The site on this cytidine deaminase posed a problem of mixed chemistry. Its helices and strands presented alanine, valine, leucine and aromatic side chains among lysines, arginines and glutamates, so a binder had to cover nonpolar surface without stranding charged groups away from water.

The target sequence was: MEKEKLVRAAYQAKEFSYAPYSNFHVGAALLGESGRVYLGCNIENAAFSPTNCAERTAVFKAVSEGERKFKAIALAGDKEEYLTPCGVCRQVMAEFCDPGDFQVICAKNETDFRVYTLQELFPEGFSPENL

The starting binder, a 121-residue nanobody, was: EVQLVESGGGLVQPGRSLTLSCAASGFTVSNDLMTWYRQAPGKQRELVAFILDGQIGYADSVKGRFTISRDNAKNSIYLQMNSLRPEDTALYYCAALPLSFDEDVEAKLYWGQGTQVTVSS

Predicted starting complex, target first:
């Protein structure tokens, strides 16, 4: 139930994607510990490397509003495939999220999705604990 | 039971303003993803604006002219439509995706019946 709600919110966020170069649109819905949901979408750049993923857009929005603890994130894309985050986005999530508890919901469609922990997607990841 | 009731539509001249209302029952608008859609005759339904907490987005065609807002006390959302154009003529729908897990409602998108806006000389 909660996961389906986040997946559907991620699909709505996808509608605002700025993806003129890849034509691949991604939405994200980030659930904070507060119960608030923060929406994000991918924002491409002509130089490519400054492109900002949907996950990062949602996380940075939440952090800039003062929330730094998160329960789950849902990702939704254009293809009928389970969408997983890229390595950079896994690293960004590792900064704020408990790898054993934080859930990454990778949607194939609005009713078909897989759930991973961040640990499962980013084993032995670098985090503030390594400093 | 979830219900969404739109009101405020009508016939107006180009350049004028209208305010649409969407009254919700069976859930609380304050924590849910609320969206205005519109559908012109013979066209696909398109997103106009959404609100989720402080997160607000607009379709490019309405940016700077339309404003979405929420009144938690009346459990309602509004769409202030300024500088109306003939191409804004459409049936306007309110839609809700309940996101609060304190609410006993299905995790699906709920629709109102729509309110007609006609912009004509």
């Amino acid at each position: 139930m909660e996961k389906e709600k986040l997946v559907r919110a991620a699909y709505q966020a996808k509608e605002f994607s700025y993806a003129p170069y890849s034509n691949f649109h991604v939405g994200a819905a980030l659930l904070g510990e507060s119960g608030r949901v923060y929406l994000g979408c991918n924002i491409e750049n002509a130089a490519f490397s400054p492109t900002n993923c949907a996950e990062r857009t949602a996380v940075f929005k939440a952090v800039s509003e003062g929330e730094r603890k998160f329960k789950a994130i849902a990702l939704a894309g254009d293809k009928e495939e389970y969408l997983t985050p890229c390595g950079v986005c896994r690293q960004v999530m590792a900064e704020f999220c408990d790898p054993g508890d934080f859930q990454v919901i990778c949607a194939k469609n609005e009713t078909d999705f897989r759930v991973y922990t961040l640990q499962e997607l980013f084993p032995e990841g670098f985090s503030p604990e390594n400093l | 039971e979830v219900q969404l009731v739109e009101s405020g539509g009508g016939l107006v001249q180009p350049g004028r303003s209208l305010t649409l209302s969407c009254a919700a029952s069976g859930f609380t608008v304050s924590n849910d993803l609320m969206t205005w859609y519109r559908q012109a005759p013979g066209k696909q339904r398109e997103l106009v604006a959404f609100i989720l907490d402080g997160q607000i987005g607009y379709a490019d065609s309405v940016k700077g002219r339309f404003t979405i807002s929420r009144d938690n006390a009346k459990n309602s959302i509004y769409l202030q439509m300024n500088s109306l154009r003939p191409e804004d003529t459409a049936l306007y729908y309110c839609a809700a995706l309940p996101l609060s897990f304190d609410e006993d409602v299905e995790a699906k998108l709920y629709w109102g019946q729509g309110t007609q806006v006609t912009v004509s000389s």

All structures and effects on binding described here were computed, not measured. Numbering runs sequentially along each chain, with no antibody scheme. Every substitution was in the binder, and each variant was built from and compared with the reference, meaning the best design up to that point.

## Variant 1: L97W, F101Y

In CDR3, L97 rested against the target's helical residues R8 and A9, while F101 only grazed target K5. Predicted binding with this pair was severely impaired. No reliable pose emerged, so the new contacts were unknown. Tryptophan may have been too bulky against the helix, although its effect could not be separated from the tyrosine's.

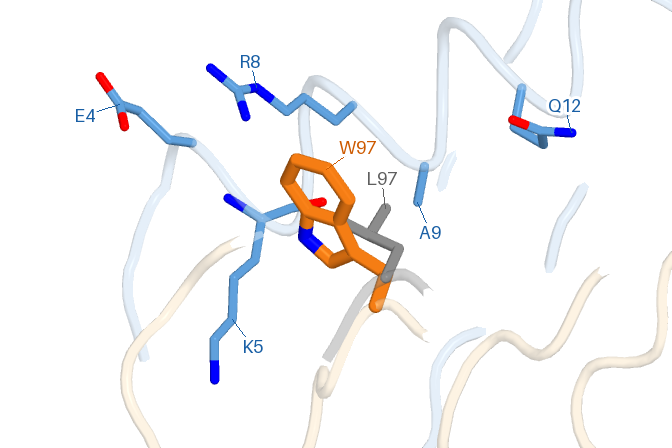
L97W is shown with the old side chain in gray, the new one in orange, and target residues including R8, A9 and Q12 in blue. Each close-up shows one of several predicted models, with close polar atoms joined by dashes; only those that persist from model to model count as bonds in the text.

## Variant 2: L33H, P98Q

L33 in CDR1 lay against target A9 and Q12, and P98 in CDR3 brushed target K5. The two substitutions greatly weakened modelled binding and left the binder's placement uncertain. Histidine may have brought unwelcome polarity to the alanine contact, and losing proline may have loosened the loop.

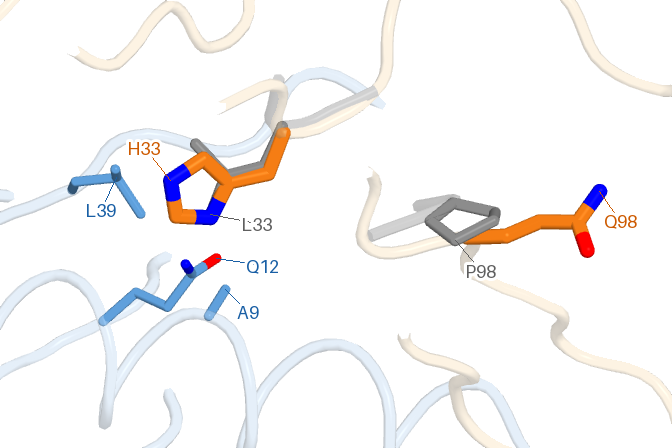
L33H and P98Q are overlaid on the reference pose beside target A9, Q12 and L39.

## Variant 3: L33H, G54R, L99R

L33 covered target A9 and Q12, G54 in CDR2 had no steady partner, and L99 in CDR3 sat against target K5, A9 and V37. With all three replaced, binding appeared sharply diminished in the prediction. No dependable complex was found. A plausible cause was the exchange of two interface leucines for polar or charged groups, which are costly to bury.

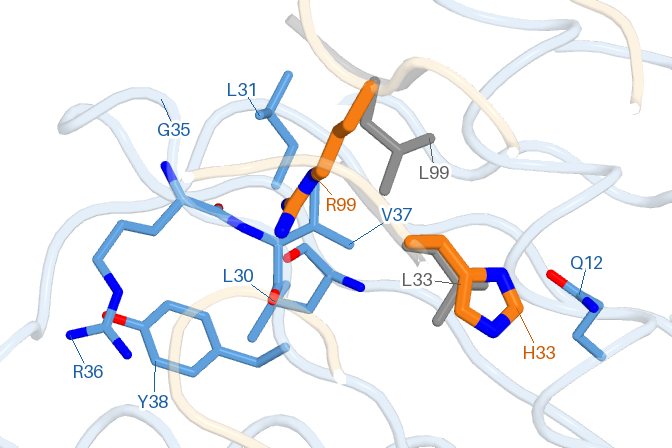
L99R and L33H are overlaid on the reference pose near target Q12, L31, R36 and V37.

## Variant 4: Q55I, L99Y

Q55 in CDR2 hydrogen-bonded to target K61 and the backbone of V37 and L39, and also lay against Y38, L39 and K61. Binder L99 contacted target K5, A9 and V37. These substitutions were expected to make binding much weaker, and the pose was unresolved. Isoleucine cannot reproduce the amide's hydrogen bonds, and tyrosine may have crowded the leucine's site.

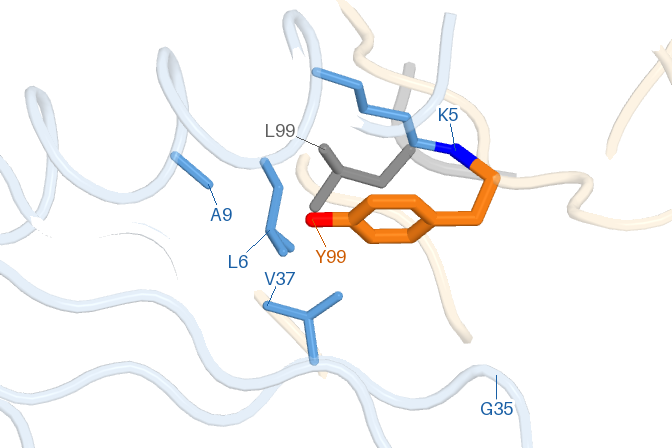
L99Y is shown among target K5, L6, A9, G35 and V37.

## Variant 5: L33F, Y58H, L97F

L33 and L97 shared target A9, also reaching Q12 and R8 respectively, while Y58 in CDR2 skimmed target F16. The computed change in binding was a large decrease, with no convincing pose. Both phenylalanines kept their positions hydrophobic, which suggested a problem of size or shape, though Y58H could have contributed.

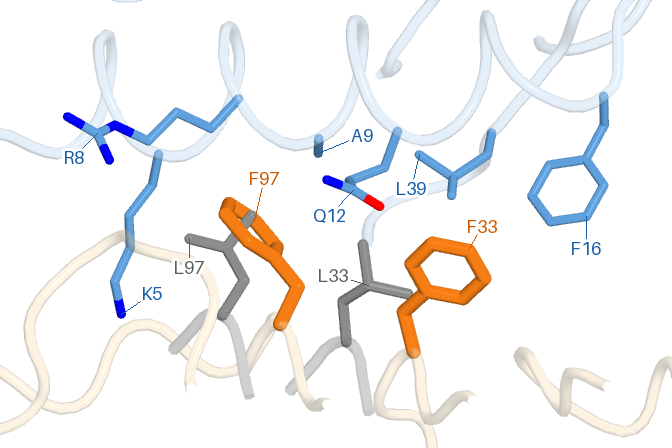
L97F and L33F are shown with target R8, A9, Q12 and F16.

## Variant 6: L99I, F101V

L99 sat on target K5, A9 and V37, and F101 made only glancing contact with K5. Predicted binding under these substitutions was impaired, though less severely than in the preceding variants. The pose was again uncertain. Isoleucine's branch near the backbone may have fitted poorly, or the aromatic ring at 101 may have mattered more than its light contact implied.

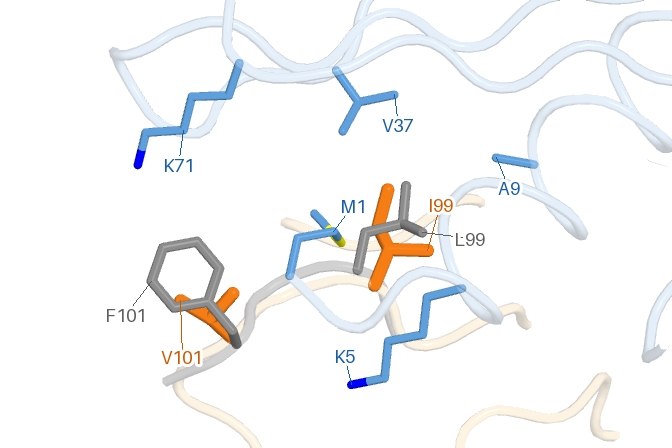
L99I and F101V are shown near target M1, K5, A9 and V37.

## Variant 7: G54S, V105L

Neither G54 in CDR2 nor V105 in CDR3 had a consistent target contact. Replacing them strengthened predicted binding, and both substitutions entered the reference. S54 hydrogen-bonded to target E65, while L105 just reached target K5. A small hydroxyl donor suits a carboxylate, making the serine the more obvious explanation, but neither change was tested alone.

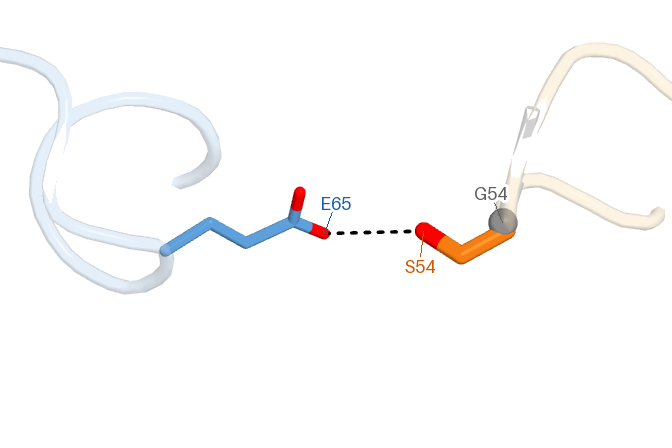
G54S is shown beside target E65.

## Variant 8: L97I, L99Y, A107W

In the new reference, L97 touched target R8 and A9, and L99 touched target K5 and V37. A107, also in CDR3, nestled against target E4 and K5 and bonded to R8 through its own backbone. With these substitutions, modelled binding appeared greatly diminished, and no pose could be trusted. Two large rings may have overfilled the space along the helix. L99Y had now featured in two heavy losses, always with other changes.

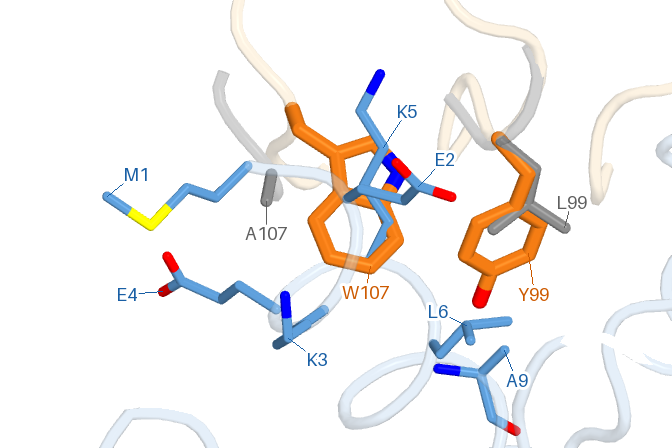
A107W and L99Y are overlaid on the reference pose near target E4, K5, L6 and A9.

## Variant 9: N31D, K108R

N31 in CDR1 had no stable contact, and K108 in CDR3 grazed target R8. Adding this pair was predicted to make binding about the same, so neither was kept. D31 found no partner and R108 still only grazed R8, consistent with peripheral positions.

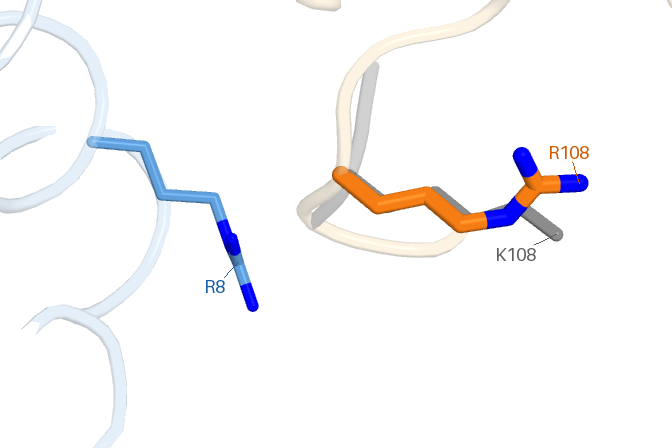
K108R is shown beside target R8.

## Variant 10: Y58L, L99M

Y58 lightly touched target F16, while L99 lay on target K5 and V37. There was essentially no computed change in binding, and the reference stayed. L58 remained marginal, and M99 contacted target K5, A9 and V37. Flexible, unbranched methionine probably adapted to the leucine's space more readily than the isoleucine, tyrosine or arginine tried earlier.

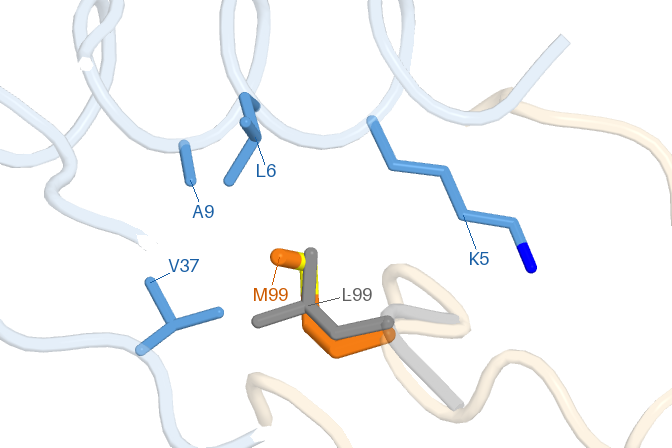
L99M is shown among target K5, L6, A9 and V37.

## Variant 11: Y58W, L97T, F101Y

Y58 skimmed target F16, L97 covered target R8 and A9, and F101 by now rested against target E2 and L31. Predicted binding with this trio was impaired. W58 stayed marginal, T97 kept R8 and hydrogen-bonded to target Q12 but lost A9, and Y101 merely brushed target M1. The new hydrogen bond apparently did not repay the packing lost at 97 and 101.

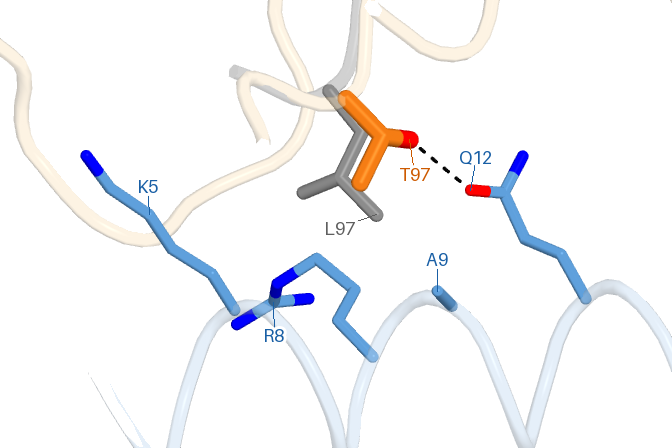
L97T is shown with target K5, R8, A9 and Q12.

## Variant 12: Q55E, A107S

Q55 bonded to target K61 and the backbone of V37 and L39, while A107 met target E4, K5 and R8. The substitutions greatly weakened predicted binding, leaving no clear pose. Glutamate might seem attractive near a lysine, but it lacks glutamine's side-chain donor, which the target backbone may have needed. Serine could also have disturbed the close fit at 107.

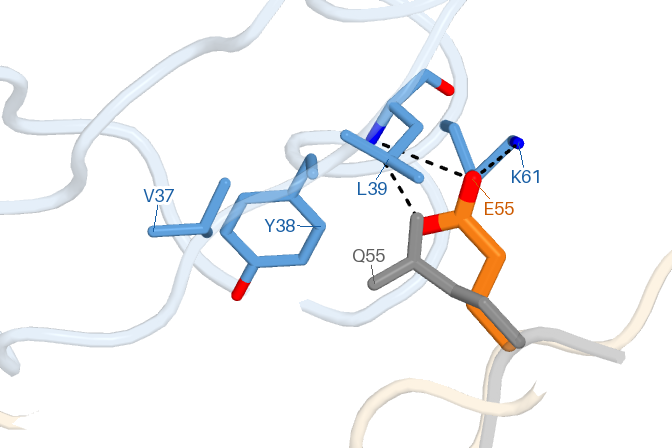
Q55E is shown with target V37, Y38, L39 and K61.

## Variant 13: D32N, L109D

D32 in CDR1 had no steady partner, and L109 in CDR3 scarcely reached target Q12. With both replaced, computed binding appeared enhanced, and this variant became the reference. N32 still lacked a partner, and D109 only grazed target R8. Longer-range attraction to that arginine was possible, but the contacts did not explain the gain.

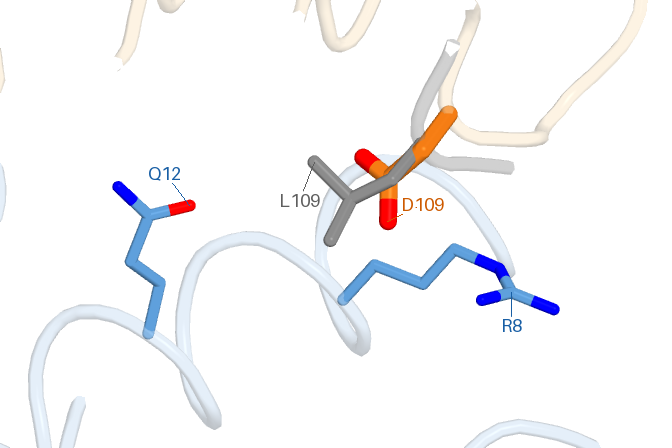
L109D is shown near target R8 and Q12.

## Variant 14: D53N, K108R

D53 in CDR2 formed a salt bridge with target R36, and K108 brushed target R8. This pair was expected to make binding little different and was not retained. N53 only skimmed target R36 and V37, while R108 remained marginal. The lost salt bridge may have been worth little because water competes well for exposed charges.

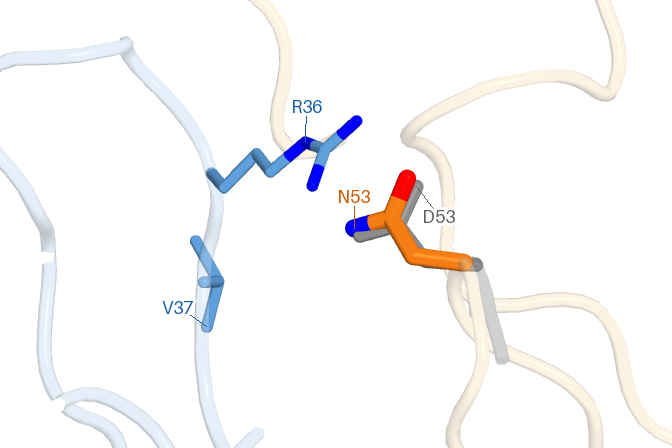
D53N is shown beside target R36 and V37.

## Variant 15: S30D, S100N, E106D

S30 in CDR1 had no regular contact, and S100 and E106 in CDR3 lightly touched target K5. The predicted change in binding was a large increase, and all three were carried forward. D30 and N100 had no steady partners, and D106 still just reached K5. However, the binder's unchanged F101 gained packing against target K5 and L6. The benefit may therefore have been indirect, through a loop shape that seated the ring better.

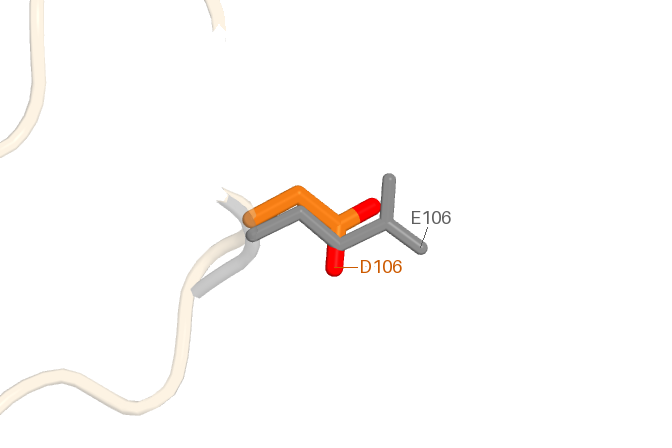
E106D is shown with no target residue close enough to be drawn.

## Variant 16: D53N, D106E

D53 was still paired with target R36, and D106 grazed target K5. Modelled binding under these substitutions was roughly preserved, and the reference was unchanged. N53 again gave up the salt bridge for faint contact with R36 and V37, while E106 grazed K5. Restoring glutamate without evident cost suggested that the previous gain owed more to S30D or S100N.

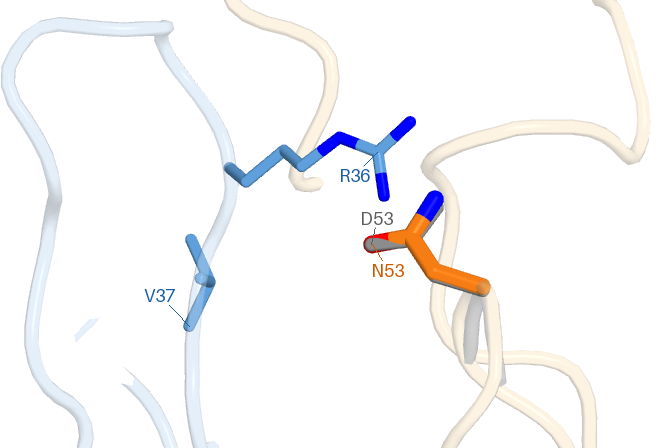
D53N is shown near target R36 and V37.

## Variant 17: Q55I, D104L

Q55 retained its hydrogen bonds to target K61 and the V37 and L39 backbone, whereas D104 in CDR3 had no lasting contact. The pair severely weakened predicted binding, and no reliable pose remained. Loss of the amide was the likeliest cause, as in the other variants at 55, although D104L might have altered the loop.

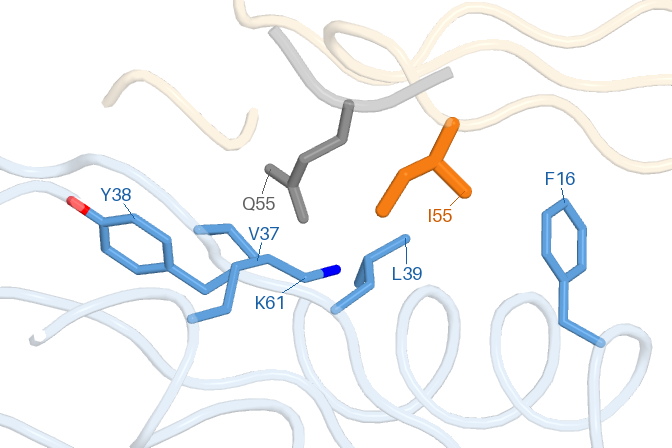
Q55I is shown with target F16, V37, Y38, L39 and K61.

## The resulting design

The best design carried S30D, D32N, G54S, S100N, V105L, E106D and L109D. It had a confidently modelled interface and was predicted to bind far better than the start.

Its sequence was: EVQLVESGGGLVQPGRSLTLSCAASGFTVDNNLMTWYRQAPGKQRELVAFILDSQIGYADSVKGRFTISRDNAKNSIYLQMNSLRPEDTALYYCAALPLNFDEDLDAKDYWGQGTQVTVSS

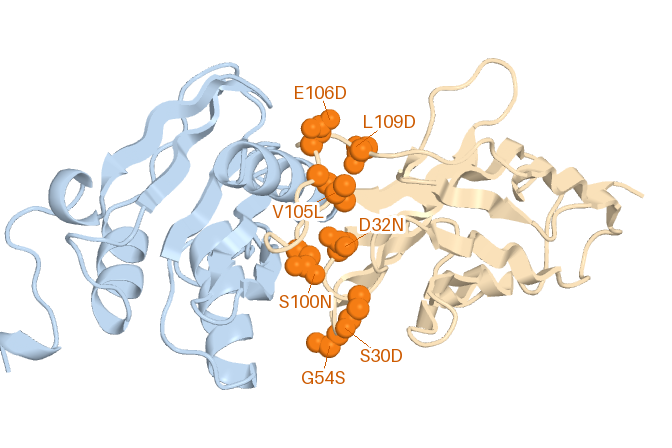
The final complex is shown with the target in pale blue, the binder in pale orange and the substituted side chains as orange spheres.

The predictions favored keeping a moderately sized nonpolar core: binder L33, L97 and L99 around target A9, with methionine tolerated at 99 and a small alanine at 107. They also favored phenylalanine at 101, seated against target E2, K5, L6 and L31. Binder L47, F50 and L52 covered target F16, V37 and L39, and binder T35 bonded to target Q12, but these were never varied.

Among polar contacts, the predictions favored glutamine at 55, able to donate and accept hydrogen bonds at the target strand and K61, and a small donor at 54 facing target E65. The salt bridge from binder D53 seemed dispensable. Since substitutions always came in groups, individual roles remained inferences. On that evidence, the things to avoid were replacing Q55 and putting bulky, beta-branched or polar side chains at 33, 97, 99 or 107, while the predicted gains came from adjusting the rim around an intact core.